Scientist: The target is 6-carboxy-5,6,7,8-tetrahydropterin synthase, a bacterial enzyme, and the site lies mostly on strands and loops. The binder is an antibody Fv.

Target: MTVIHDATNTGGQIVRVTATYSFEAAHFLPKVPEGHKCRRLHGHNYRVDVTVAGGLDARGFVLDYAELDAVVQPIIDELDHRCLNDIPGLDNPTSEILALWLRDRIAKKAGAKPTIRVWETPRYLVEVA

Starting design: VH: QVQLVQSGAEVKKPGSSVKVSCKASGGSISSYSIHWVRQAPGQGLEWIGRIMPKFGVTNYNQKFKGRATITADKSTSTAYMELSSLRSEDTAVYYCAREKRRGLGILGYWGQGTLVTVSS VL: QIQLTQSPSSLSASVGDRVTITCSASSSVALFYWYQQKPGKAPKAWIYYASNLQSGVPSRFSGSGSGTDYTLTISSLQPEDFATYYCQQESDTTWTFGGGTKVEIK

Predicted complex (target, then binder):
Amino acid sequence: MTVIHDATNTGGQIVRVTATYSFEAAHFLPKVPEGHKCRRLHGHNYRVDVTVAGGLDARGFVLDYAELDAVVQPIIDELDHRCLNDIPGLDNPTSEILALWLRDRIAKKAGAKPTIRVWETPRYLVEVA
Amino acid sequence: QVQLVQSGAEVKKPGSSVKVSCKASGGSISSYSIHWVRQAPGQGLEWIGRIMPKFGVTNYNQKFKGRATITADKSTSTAYMELSSLRSEDTAVYYCAREKRRGLGILGYWGQGTLVTVSS
Amino acid sequence: QIQLTQSPSSLSASVGDRVTITCSASSSVALFYWYQQKPGKAPKAWIYYASNLQSGVPSRFSGSGSGTDYTLTISSLQPEDFATYYCQQESDTTWTFGGGTKVEIK
């Protein structure tokens, strides 16, 4: 994992870069009360912003965007047009749990912990850092 | 390359229904969302609804809920849109569209359009 | 549902002009796209996630914005750019198009 440089090693200037991803998935929320509409399988579109902070390298870049996409897009593809409940770690796929799942998976492959924002609705987002 | 081929133009009377088909060739629809969008003569684009064929999950523009029905047959890679209780303002070109690629919701593949004319 | 208001509804411009089209949402939107449509043709995907050009879109096009206010800019208008441009939002379970902006030859 060499996508993202550790900001603490670059002389103090910290820059944040955000990339936007999206997917559509089906899910149900098994822990809401019986009769609740979300207990039944339903679909949503999601926006996911991945923010990485780092110092500038000698060429003035925090990261190589193609390398970031190579880490993040396959993870997004694991979610797209899937039933989220069938994915390990997402048996109760609230936006909060989804955001934590994304952060941990991306951090493992990228070698640094991103900030993740998930929009399930236009008014509400979940952010995990 | 995916190509979406729609059924032919139709002339309908007020109060009737129309069912437009959209067949994908060069690819399956089962891993993608299929959308229906219409455009009245001289007017802008209007989203009708979408289906996720893998799960049979649909969503509709509230304006069309109760009149529009979107279905899909995965075995023939064909989506359908039925609009009931037709009126003259339903005269439009009806498009099916598929997202460009998985994980990107912009509509990158469009059918040729089906003109539906509603007249007495 | 979220409404998108495009401005202007039409404009006349000359080859080489800088053209700016705006799209305002009635409330914040999650994902934002632009389409180009020429007469008698289906729309073409043009810009995704507000600012990213689709493959094959000339670099004279750019998009920007977030929340409720979005713009599409053509830095130096070319003959092939005369078309109608539509904005679109994708939020939650809904998709909404703007009313379109027709860019015409002056």

How do the two meet?

Colleague: Every structure and binding outcome here is predicted, not measured. Numbering is sequential along each chain; binder residues carry VH or VL, and the rest are the target's. VH meets E24 and the loop from D80 to C83, while VL covers T20 to S22, H44, N45, R47 and P122. Each round is compared with the working design, the best so far.

Scientist: What does VH R102V/VH G105S/VL Y49T do?

Colleague: Predicted affinity falls sharply, and no reliable pose emerges. Beforehand, VH R102 forms a salt bridge with D80, VH G105 grazes S22, and VL Y49 lies against T20, Y21 and S22, hydrogen bonding to S22. Losing the charge or the ring could be costly, but the swaps cannot be judged separately.

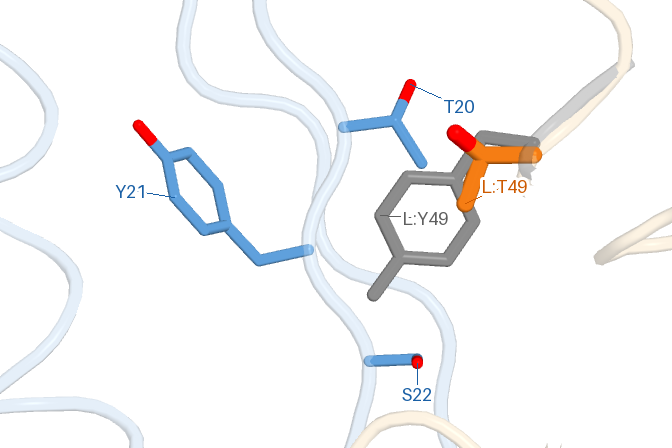
VL Y49T is laid onto the earlier pose near T20, Y21 and S22, with the old side chain gray, the new one orange and target residues blue. Throughout, dashed lines are the polar contacts of just the one model drawn; a bond that most other predictions lack is treated as absent in the text.

Scientist: What about VL V29E, in CDR-L1?

Colleague: It brings a large fall in predicted affinity. The valine only brushes R47 and P122, and the variant cannot be placed confidently, so contacts explain little. A charge here may disturb the loop's own packing.

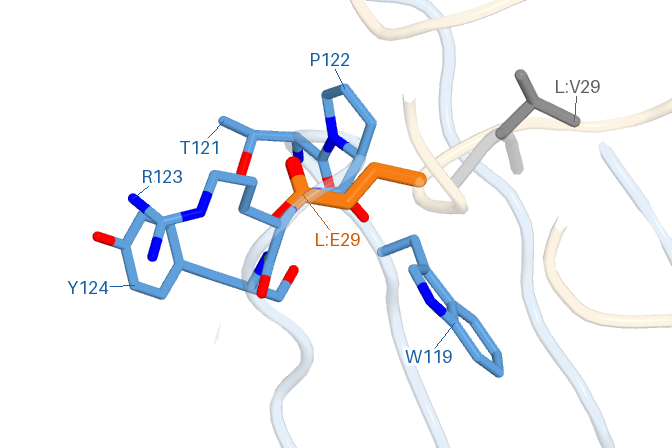
VL V29E is laid onto the earlier pose near W119, T121 and P122.

Scientist: And VH R101Y/VL V29I/VL T93Y?

Colleague: Predicted affinity falls steeply, with no dependable pose. VH R101 and VL V29 start with marginal contacts, while VL T93 rests against H44. A tyrosine might crowd that spot, though any of the swaps could be responsible.

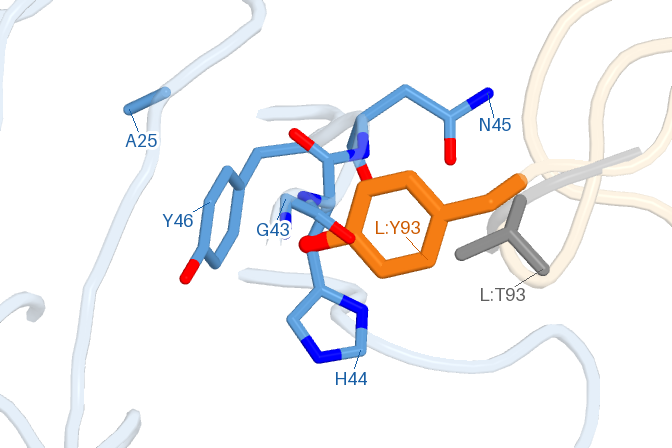
VL T93Y is laid onto the earlier pose near G43, H44 and N45.

Scientist: How does VL A30W fare?

Colleague: Predicted affinity holds about level. Like alanine, tryptophan touches R47 and keeps a backbone hydrogen bond to it. It also spreads over N45, Y46 and W119 to P122, bonding to the T121 backbone. However, VL L31 loses its packing against S22, and VL Y49 against T20 and Y21, so gains and losses may cancel. The swap is not kept.

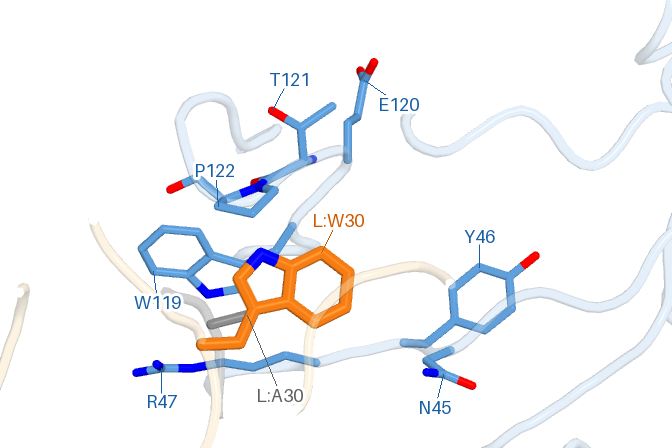
VL A30W is shown with N45, R47, W119 and T121.

Scientist: What comes of VH S31Y/VL E90L/VL D92S?

Colleague: A large fall in predicted affinity, leaving the pose uncertain. Originally VH S31 skims H81, VL E90 lies against N45 near the like-charged E24, and VL D92 hydrogen bonds to H44 and N45. Whatever removing the repulsion offers, something in this combination apparently outweighs it.

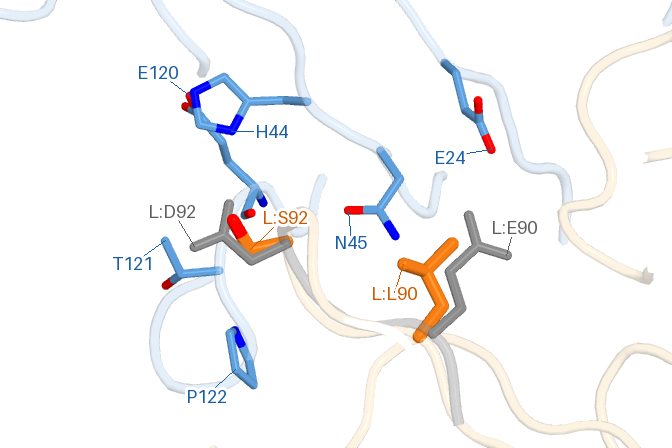
VL D92S/VL E90L is laid onto the earlier pose near E24, H44 and N45.

Scientist: And VL D92G, in CDR-L3?

Colleague: Predicted affinity is essentially unchanged. Glycine gives up the H44 hydrogen bond and T121 packing but retains the backbone-to-backbone bond with N45, suggesting that the aspartate side chain is dispensable. The start remains the working design.

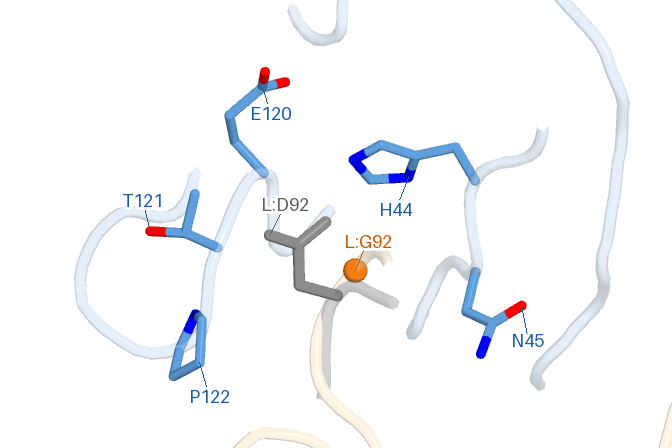
VL D92G is shown with H44, N45 and T121.

Scientist: What does VL S28F do?

Colleague: It leaves predicted affinity about where it is. Serine and phenylalanine alike only graze P122, so the ring seems to find little to cover. VH V57 gains contact with H42, but the swap is not carried forward.

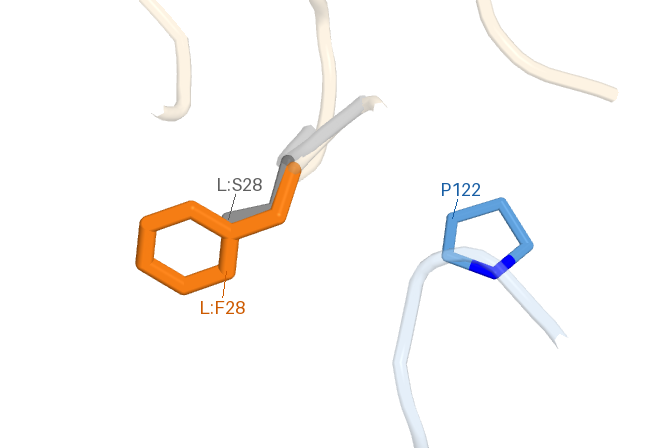
VL S28F is shown with P122.

Scientist: How about VL T93S?

Colleague: Predicted affinity rises, and this becomes the working design. Threonine leans on H44, whereas serine makes a backbone hydrogen bond to N45. Neighbouring VL D92 loses its H44 bond and its backbone pairing with N45. Dropping the methyl group may let CDR-L3 settle differently along this strand.

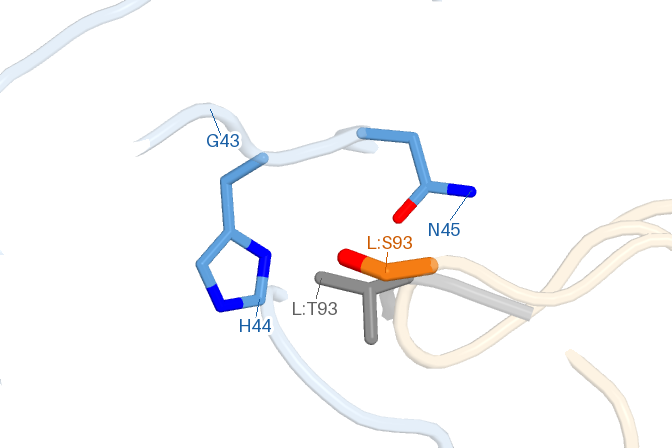
VL T93S is shown with G43, H44 and N45.

Scientist: What happens with VH F55Y, in CDR-H2?

Colleague: Predicted affinity falls a long way. Phenylalanine nestles against A26, H81, R82 and C83, while the tyrosine variant has no trustworthy pose. The added hydroxyl perhaps lacks room or a hydrogen-bonding partner.

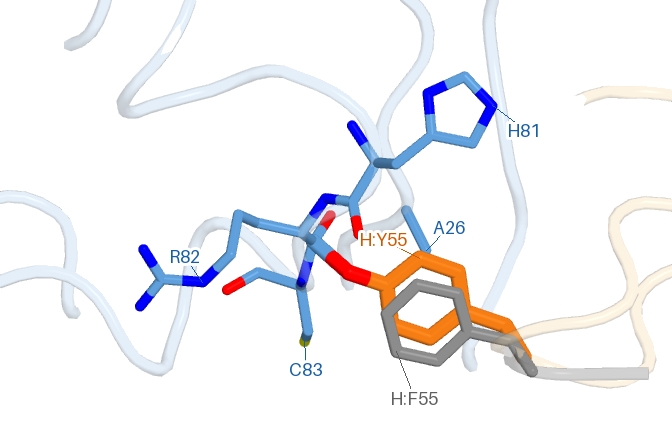
VH F55Y is shown with A26, H81, R82 and C83.

Scientist: And VH S31I, in CDR-H1?

Colleague: The fall in predicted affinity is large, and the binding mode is unresolved. Serine only brushes D80 and H81, so lost contacts hardly explain it. A branched, greasy side chain may fit poorly beside those polar residues.

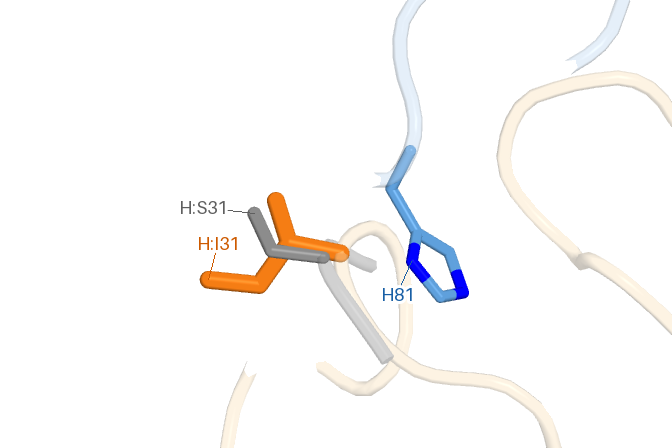
VH S31I is shown with H81.

Scientist: What about VH S33H?

Colleague: Predicted affinity falls heavily. Serine hydrogen bonds to both E24 and H81. The variant has no reliable pose, but a histidine ring is probably too large to take over that bridging role.

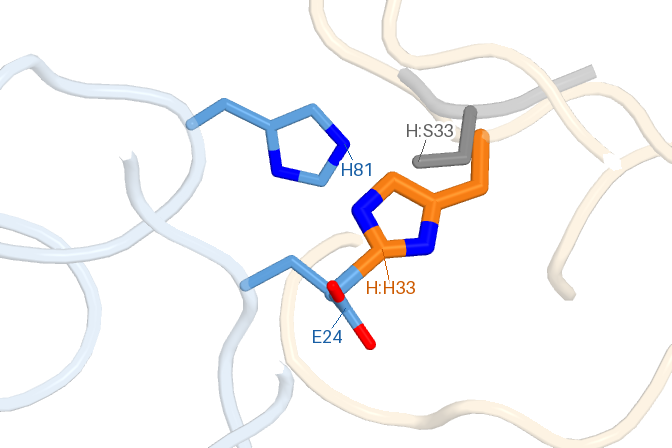
VH S33H is shown with E24 and H81.

Scientist: How does VH M52F/VH F55I/VL A30E fare?

Colleague: It sends predicted affinity far down, without a convincing pose. In the working design, VH M52 fits against E24, A25 and H81, VH F55 covers the H81 loop, and VL A30 meets R47. Reshaping two neighbouring hydrophobic residues may spoil their fit, although the glutamate could also contribute.

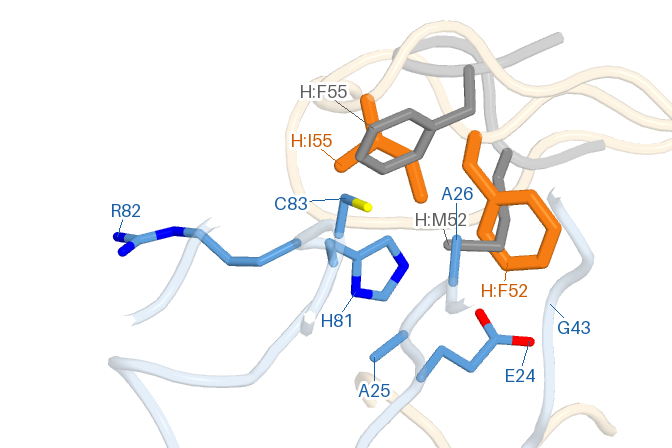
VH F55I/VH M52F is shown with E24, A25, A26 and H81.

Scientist: What does VL E90N do?

Colleague: Predicted affinity rises, so it joins VL T93S in the working design. Glutamate touches and hydrogen bonds to N45 but sits near the negative E24; neutral asparagine only skims N45. Relief of repulsion is a plausible reason. Contacts also shift elsewhere: VH L104 gains a backbone bond to S22, while VL S93 loses its own to N45.

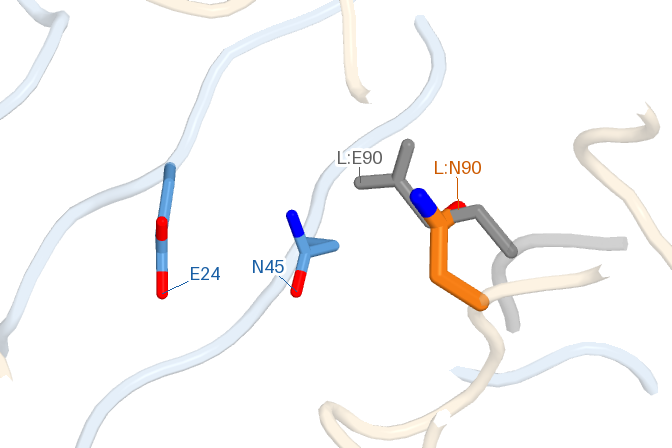
VL E90N is shown with E24 and N45.

Scientist: And VH M52Y?

Colleague: Predicted affinity falls sharply, and the complex cannot be modelled with confidence. Flexible methionine can mould itself to E24, A25 and H81, as a rigid ring probably cannot. That also fits the round containing VH M52F.

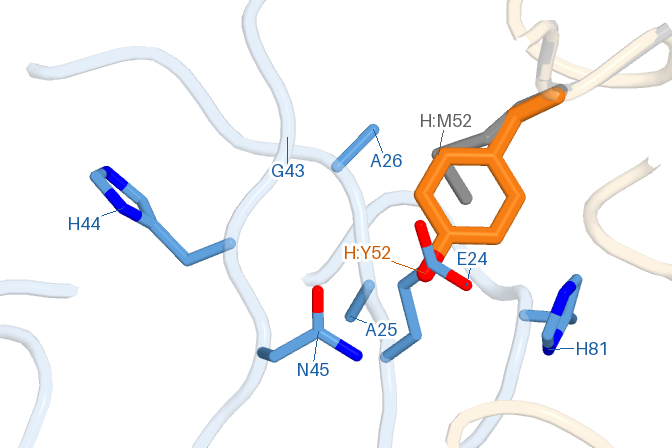
VH M52Y is laid onto the earlier pose near E24, A25 and H81.

Scientist: What about VH R50H/VH L104Y/VH G105L?

Colleague: Predicted affinity rises, and all three are kept. VH H50 hydrogen bonds to E24 in place of arginine's salt bridge. In CDR-H3, VH Y104 loses the backbone bond to S22 and merely grazes S22 and Q73. VH L105 lies against S22, F23 and N45, where glycine hardly reaches S22, and VL N90 gains a backbone bond to N45. The leucine's packing may drive the rise, but no variant isolates it.

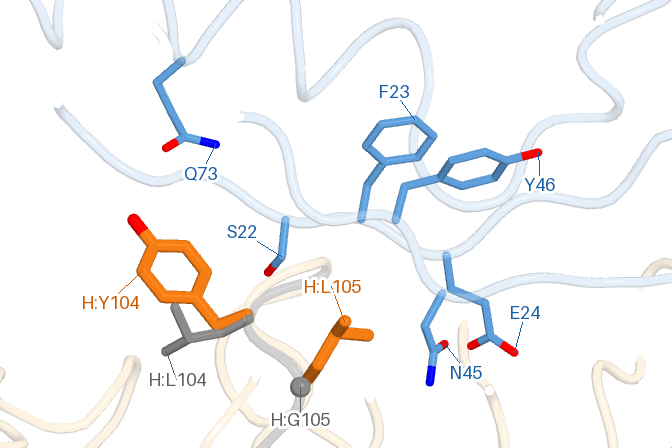
VH G105L/VH L104Y is shown with S22, F23, N45 and Q73.

Scientist: Which design ranks highest overall?

Colleague: The one carrying VH R50H/VH L104Y/VH G105L/VL E90N/VL T93S. Its predicted affinity is far above the start's, and its interface is modelled confidently.

Final design: VH: QVQLVQSGAEVKKPGSSVKVSCKASGGSISSYSIHWVRQAPGQGLEWIGHIMPKFGVTNYNQKFKGRATITADKSTSTAYMELSSLRSEDTAVYYCAREKRRGYLILGYWGQGTLVTVSS VL: QIQLTQSPSSLSASVGDRVTITCSASSSVALFYWYQQKPGKAPKAWIYYASNLQSGVPSRFSGSGSGTDYTLTISSLQPEDFATYYCQQNSDSTWTFGGGTKVEIK

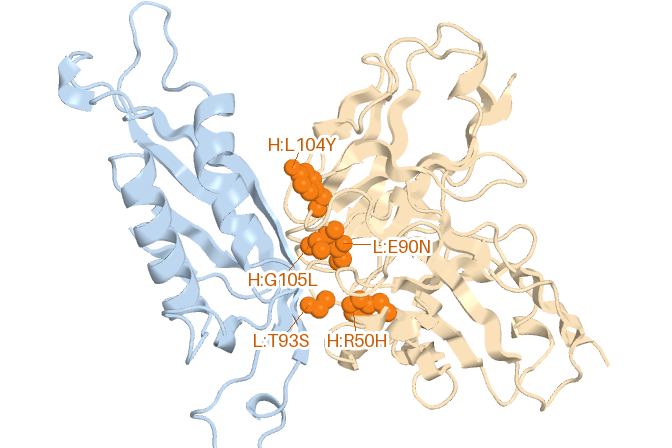
The whole final complex is shown with the target pale blue, the binder pale orange and side chains that differ from the start as orange spheres.

Scientist: So what does this target want from a binder?

Colleague: Around E24 and H81, the predictions favor a small hydrogen-bonding residue at VH S33, flexible methionine at VH M52 and a plain aromatic ring at VH F55. Near N45, they favor small, polar VL S93 and neutral VL N90 over an acid beside E24. The best design also pairs positive VH R102 with D80 and sets aromatic VL Y49 and hydrophobic VH L105 against the S22 strand, though none of those positions is tested alone.

The predictions argue against extra bulk at VH S31 or VH S33, a ring at VH M52, a hydroxyl on VH F55 and a negative charge at VL V29. Large aromatics at VL S28 or VL A30 bring no clear predicted gain, even when one touches more of the target.